The target was PhoU from Pseudonocardia, an accessory protein of the phosphate-specific transport system. Its site was largely helical, with hydrophobic side chains interspersed among charged ones, notably arginines.

Target sequence: MARETLDGNTARLQALLGEMGDAVVVAFRAACAALLDRHPRLAQRVIEGDPAIDDLRARIEVLATETITIFAPVGPDMRVVVAAIQSAHELERVGDLAQHIAEAAHRRDPLPAVPDVARDLVVELSAQVTAMVAKAVTVLRTRNVLLALELESDDDRVDALHRDLFALMFGERWTCGIPAAVDLTLLARFYERIADHAVALAERTVYVVTGHHPEALQI

Starting 88-residue minibinder: SPNNSPEAKEAVEEGKVALREALVQRYDGDEEIADDLLEAIEEIGEVNAQPGPFVAAVFYASSALYLSGEIDVEEQQELVEEAKEAAQ

Folding the sequences together gives this model.
């Protein structure tokens, strides 16, 4: 019978987080594709969710609680266990927001959810946020602090794209109507929040590795 | 002007309340998302609600109805356009 160890449990937490991260990246990519390619079956699959994501979060929480109870970790070891719970929460929020994006894909049928005039911006926003989520999961797996720090500047691009979308909707050339502006506004906020969660996820890793909040490491 | 009356300003706040309630219901009682989305919609409301509070009130109330599924795309657009014409 294998003996439970602190290192064994933290390795299991890391593996579960990696699996959860992969599932969330897949769900988010599918949501973006459903939105941009107007794919109703793909949208429905994303809306229904991946029960494995919920199961992985629950398993991470149970394992983390057991690890605290059994080993009473301190210092760096406690940072690992607490960050695992926090990271699972960040990933769950990305999954929830991906479902909301997929729900928006057909709200305006027969009209496209993303008007033609906004399409290029939303394509670029989708690509940028997808890259950020994938990078945050890579940071989670590799504990690469330098890669984690890139996410702050990556987020500046999301902010700029978000502003460009609002400038488009504020402009006199906006002819797509009020409902289109309302729906696009919700979409833009979903992408912004997913990017925020990617940054937060990477920040959990920085704190695990260094013991310092990312702001304390800025040189 | 009638478009900037205390009644129109009160209606703006009532419209925001209705919009928040529609967002909470649409997102399964998640008040955090609802508050976040309300803030986002308020940004476009400042632009789409010209020339003043009467149009803003109609914008927020019709957005609540649109997001709750009680009116469709054409109905919301018509309500806001009629409000803008009436405000001129």
């Amino acid at each position: 019978m294998a003996r439970e160890t602190l290192d064994g449990n933290t390795a299991r937490l890391q593996a579960l987080l990696g699996e959860m991260g992969d599932a969330v990246v897949v769900a988010f990519r599918a949501a973006c594709a459903a939105l941009l390619d107007r794919h109703p079956r793909l949208a429905q699959r994303v809306i229904e969710g991946d029960p494995a994501i919920d199961d992985l979060r629950a398993r991470i929480e149970v394992l983390a609680t057991e690890t605290i109870t059994i080993f009473a970790p301190v210092g760096p070891d406690m940072r690992v266990v607490v960050a695992a719970i926090q990271s699972a929460h960040e990933l769950e929020r990305v999954g929830d927001l991906a479902q909301h994006i997929a729900e928006a894909a057909h709200r305006r049928d027969p009209l496209p959810a993303v008007p033609d005039v906004a399409r290029d911006l939303v394509v670029e926003l989708s690509a940028q946020v997808t890259a950020m989520v994938a990078k945050a999961v890579t940071v989670l797996r590799t504990r690469n602090v330098l890669l984690a720090l890139e996410l702050e500047s990556d987020d500046d691009r999301v902010d700029a794209l978000h502003r460009d979308l609002f400038a488009l909707m504020f402009g006199e050339r906006w002819t797509c109507g009020i409902p289109a502006a309302v729906d696009l506004t919700l979409l833009a906020r979903f992408y912004e929040r997913i990017a925020d969660h990617a940054v937060a996820l990477a920040e959990r890793t920085v704190y695990v590795v260094t013991g310092h909040h990312p702001e304390a490491l800025q040189i | 002007s009638p478009n900037n009356s205390p009644e129109a300003k009160e209606a703006v706040e009532e419209g925001k309340v209705a919009l928040r309630e529609a967002l909470v219901q649409r997102y399964d009682g998640d008040e955090e998302i609802a508050d976040d989305l309300l803030e986002a919609i308020e940004e476009i409301g400042e632009v789409n609600a010209q020339p003043g509070p009467f149009v803003a009130a109609v914008f927020y109330a019709s957005s609540a109805l649109y997001l709750s599924g009680e009116i469709d795309v054409e109905e919301q657009q018509e309500l806001v356009e009629e409000a803008k014409e009436a405000a001129q």

Each variant was made from the template, meaning the best design up to that point, and compared with it. All structures and outcomes reflect how a computational model saw the interface, and none was measured in a laboratory.

The first variant, I41R+V73E, was strongly disfavored by the calculation. In the template, binder I41 on helix 2 lay against target L186, and binder V73 on helix 4 against target P179. The variant could not be placed reliably on PhoU. Burying a charge against nonpolar atoms is costly, so either mutation could have been responsible.

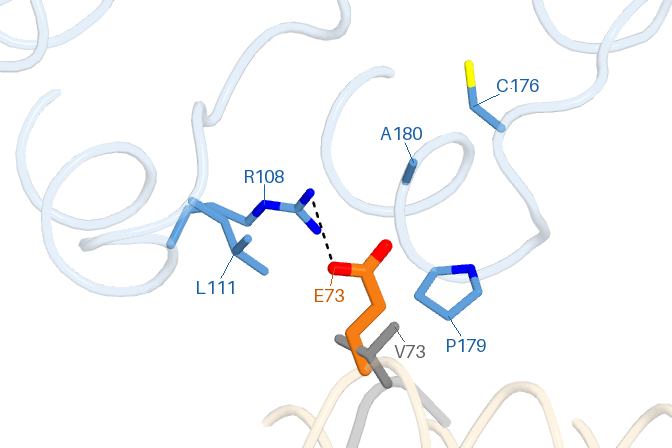
V73E is shown near target R108 and P179, with the old side chain gray, the new one orange and target residues blue. These views use one predicted model apiece and draw its polar contacts as dashes; some don't hold up in repeat predictions, and the text doesn't count them.

With I33E+E43F, computed binding went down sharply. On helix 2, binder I33 had grazed target R93, L97 and H100, while binder E43 had rested on target F166 and formed a salt bridge with R189. No dependable complex emerged. Losing that bridge or bringing a carboxylate near the target's leucine may have hurt.

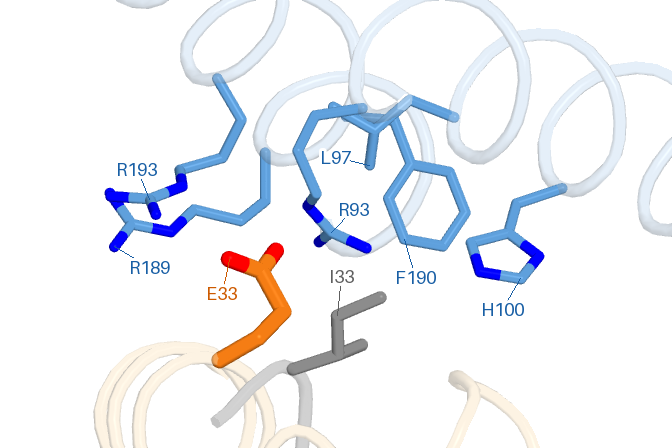
I33E is shown with target R93, L97, H100, F190 and R193.

A40L+E43W made the design much less likely to bind, by the model. Both helix 2 residues had engaged target R189, the alanine by packing and the glutamate by charge. The new contacts were uncertain, but two bulky side chains one turn apart could have crowded the arginine while depriving it of an acidic partner.

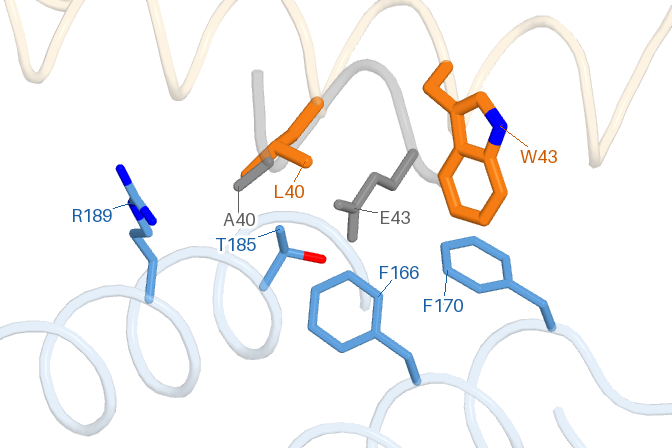
A40L and E43W appear beside target F166, F170, T185 and R189.

Predicted binding was far weaker for Y66Q+Q77E. Binder Y66 on helix 3 had packed against target P179 and D183, with a hydrogen bond to D183 and a backbone hydrogen bond involving R107. Binder Q77 on helix 4 had hydrogen-bonded to the backbone of target I178. The variant found no convincing placement, perhaps because glutamine lacks the ring and charged glutamate cannot donate a hydrogen bond.

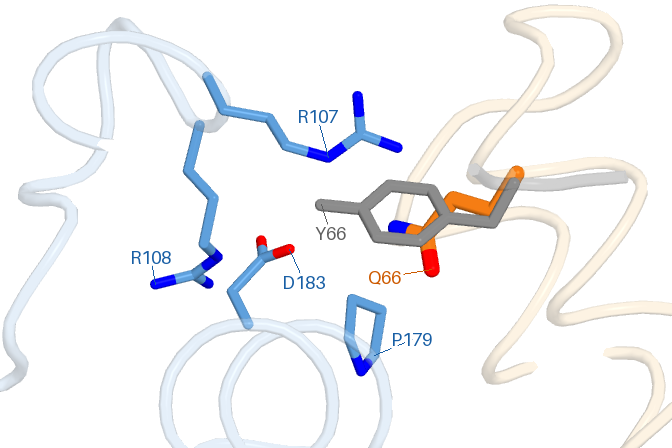
Y66Q is overlaid on the template's pose, with target R107, R108, P179 and D183.

R26F+I41L was predicted to diminish binding. Binder R26 on helix 1 had sat near the like charge of target R107, and binder I41 had touched target L186. The variant's position was uncertain. Any relief from repulsion may have been outweighed by a poor fit of the phenyl ring or the differently branched leucine.

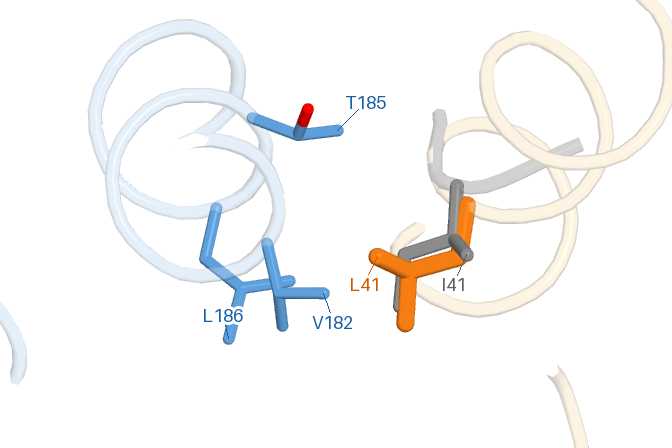
I41L is drawn with target V182, T185 and L186.

For I33L+E74D, computed binding went up greatly, and this variant became the template. Where isoleucine had only skimmed the surface, binder L33 settled against target L97, F190 and R193. Binder L67 also gained contact with target L186, and binder V73 with target R108, although a few interactions disappeared, including the salt bridge from binder E39 to target R189. Position 74 on helix 4 made no lasting contact before or after, so the better fit of leucine was the likelier explanation, though it was not tested alone.

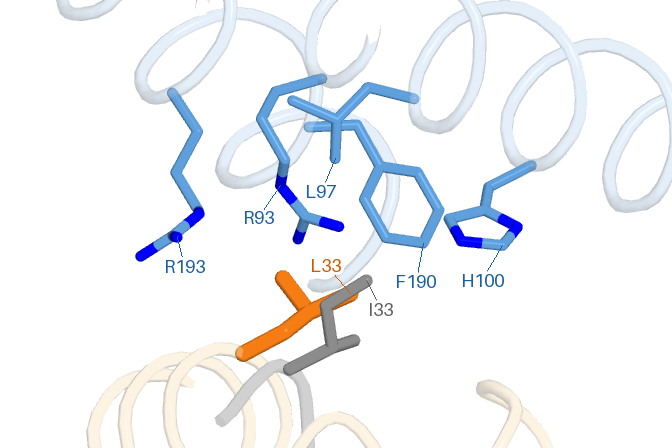
I33L is shown among target R93, L97, H100, F190 and R193.

The calculation heavily disfavored Y27V+L33Y. Binder Y27, in a loop, had lain on target H100 and F190, sharing the latter with binder L33. No trustworthy arrangement remained. Valine was plausibly too short to replace the ring, and tyrosine may have been too large for the leucine's place.

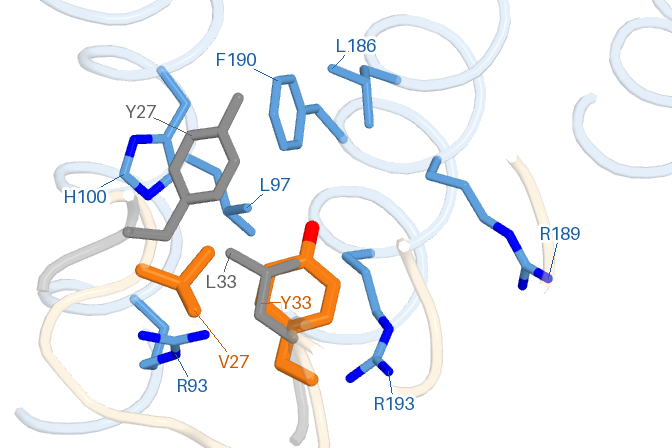
Y27V and L33Y appear with target L97, H100, F190 and R193.

R26N+A40K gave much weaker predicted binding. It removed the binder's positive charge near target R107 but added one where binder A40 had touched target R189. The model could not settle on a complex, so repulsion and crowding at that arginine remained only a reasonable guess.

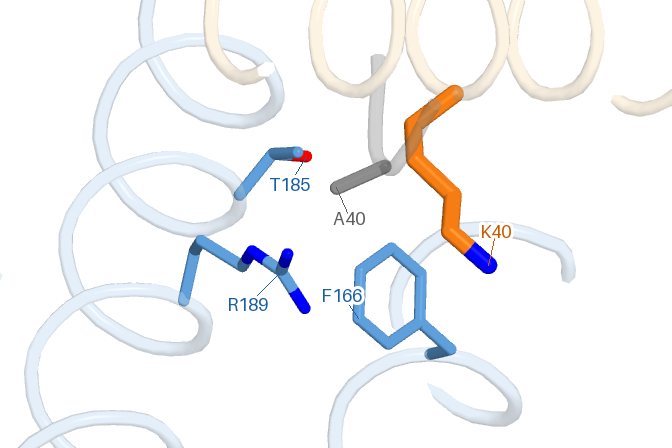
A40K is drawn beside target F166, T185 and R189.

With L37R+V47F, the design was far less likely to bind, by the model. On helix 2, binder L37 had nestled among target L186, R189 and F190, and binder V47 had met target F170. The new side chains could not be located with confidence. Arginine seemed ill suited to a hydrophobic patch bordered by positive charge, though the larger phenylalanine could also have contributed.

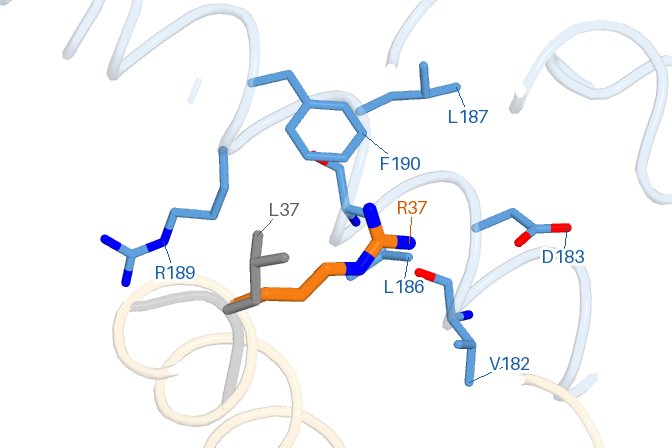
L37R is overlaid on the template's pose, near target L186, R189 and F190.

Computed binding fell steeply with D30W+L33Y. Binder D30, a loop residue, had formed a salt bridge with target R93 in the starting design, which tryptophan could not do. Tyrosine again replaced the leucine that fitted against target L97, F190 and R193, and again no reliable complex resulted. This cast suspicion on L33Y without isolating it.

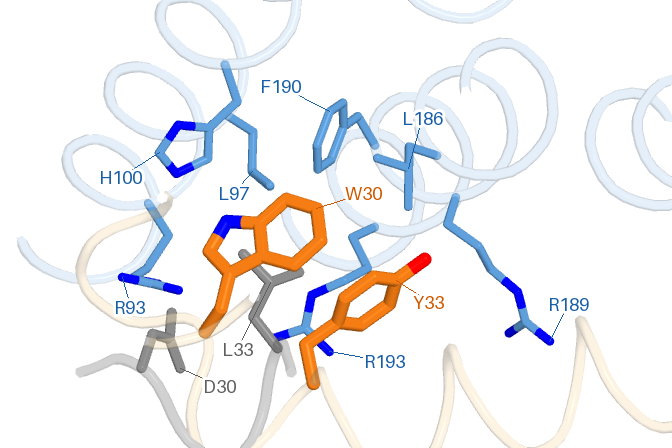
D30W and L33Y are overlaid on the template's pose, with target R93, L97, F190 and R193.

R26D+Q77M was predicted to diminish binding greatly. Binder D26 only brushed target E103 and R107, so reversing the charge brought no salt bridge. Binder Q77 had packed against target I178 and hydrogen-bonded to its backbone, whereas M77 merely grazed target P179. Packing from binder I44 to target V182 and from binder L67 to target L186 also vanished. The lost hydrogen bond may have mattered, as may placing an acid near target E103.

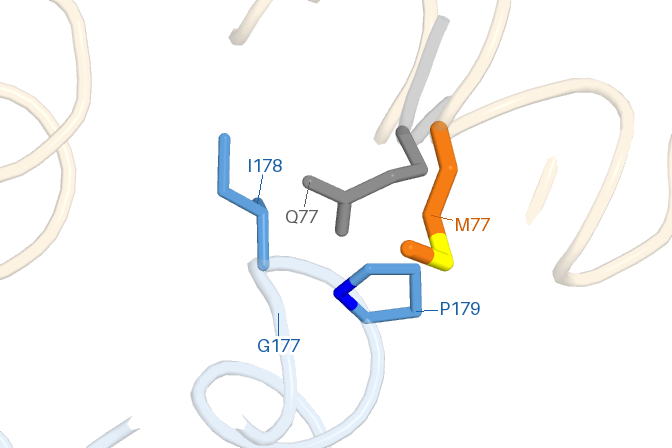
Q77M is shown beside target G177, I178 and P179.

V73A+V80F was strongly favored by the calculation and was carried forward. Both helix 4 positions kept their partners: binder A73 lay against target R108 and P179, and binder F80 against target I178. Binder E43 lost its salt bridge to target R189, so the contacts alone did not explain the gain. Perhaps alanine let the helix sit more comfortably while the ring covered more of the target's isoleucine.

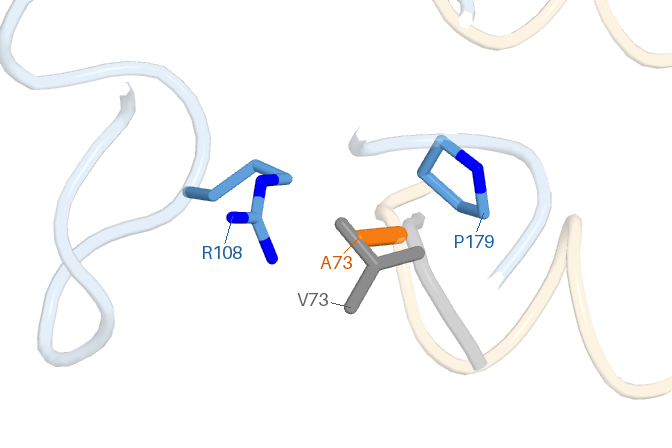
V73A is drawn with target R108 and P179.

Predicted binding was stronger with N48Q+E81D, which became the next template. Binder Q48 on helix 2 kept the asparagine's contact with target I178 and added a hydrogen bond to the backbone of target M169. Its extra methylene presumably supplied the reach. Position 81 on helix 4 had no persistent target contact in either form, although a contribution from it could not be excluded.

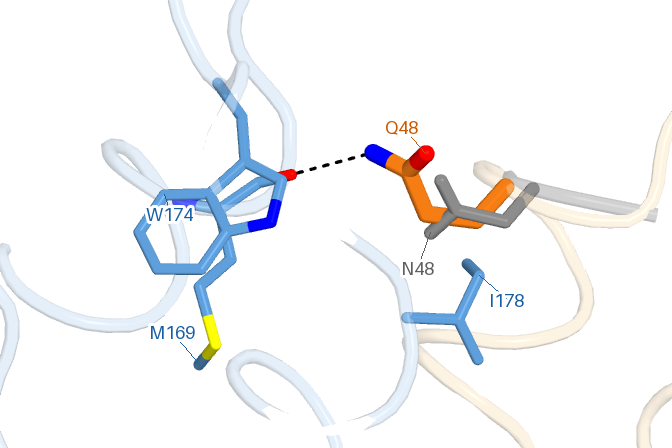
N48Q appears with target M169, W174 and I178.

A40N+A73Y sent computed binding down sharply. Binder N40 touched target F166 and T185, whereas alanine had touched R189. Binder Y73 retained target R108 and P179, added A180 and hydrogen-bonded to the backbone of C176. On helix 3, however, binder Y66 lost its packing against target R108, and binder L67 lost target R107 and L186. The larger side chains may have won local contacts at the price of shifting that helix.

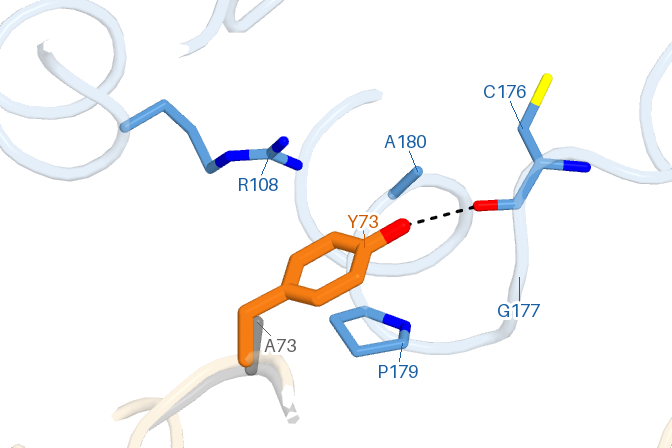
A73Y is shown with target R108, C176, P179 and A180.

L33S+Y66R was disfavored by the calculation. Binder S33 made only glancing contact with target R93 and R193, giving up the leucine's packing. Binder R66 formed a salt bridge with target D183 and a hydrogen bond to the backbone of P179, but no longer lay against R107 and R108. Neighboring binder L67 lost target R107, V182 and L186. The new polar interactions apparently did not repay the lost packing.

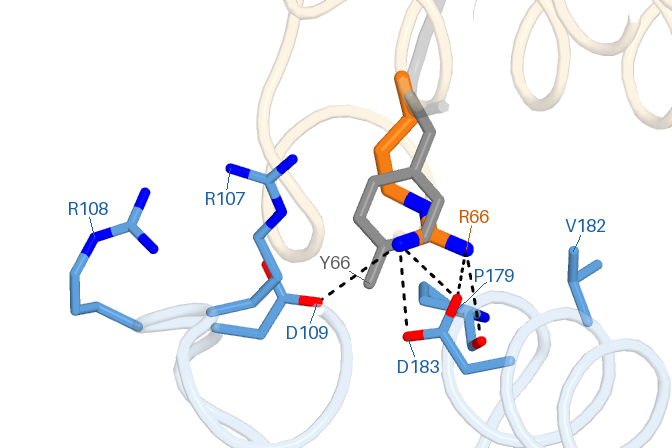
Y66R is drawn among target R107, R108, P179, V182 and D183.

The best design overall carried I33L+N48Q+V73A+E74D+V80F+E81D. Its predicted binding was far stronger than that of the starting design, and its interface was modelled with confidence.

Final sequence: SPNNSPEAKEAVEEGKVALREALVQRYDGDEELADDLLEAIEEIGEVQAQPGPFVAAVFYASSALYLSGEIDADEQQELFDEAKEAAQ

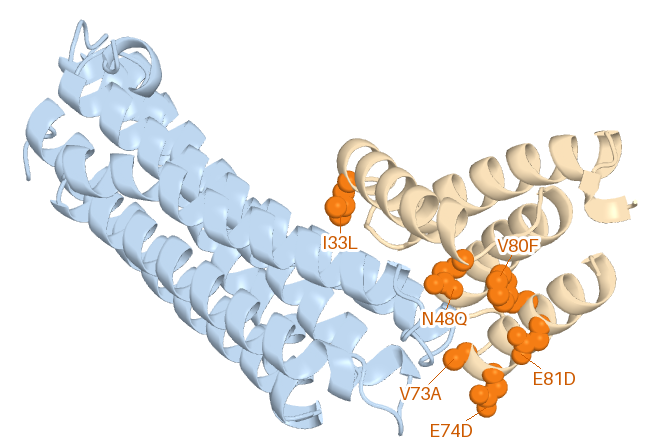
The final complex is shown with the target pale blue, the binder pale orange and side chains that differ from the start as orange spheres.

Taken together, the predictions favored a closely fitted hydrophobic face on binder helix 2. Binder L33, L37 and I41 covered the region of target L97, L186 and F190, helped by the ring of binder Y27, while binder I44 and V47 met target F170. Binder F59 and F80 offered aromatic rings to target I178, and binder Y66 and L67 spread across target R107, P179, V182 and L186. Small alanines were preferred at binder positions 40 and 73. Polar support came from acidic binder D36, paired with target R189 and R193, from binder R26, paired with target E103, and from binder glutamines 48 and 77, which reached the target's backbone.

Because mutations came in pairs, the warnings for individual positions remained inferences. The predictions went against variants that put charge at binder positions 33, 37, 41 or 73, enlarged position 40, placed tyrosine at 33 or 73, shrank position 33 to serine, or gave up the rings at 27 and 66 or the amide at 77.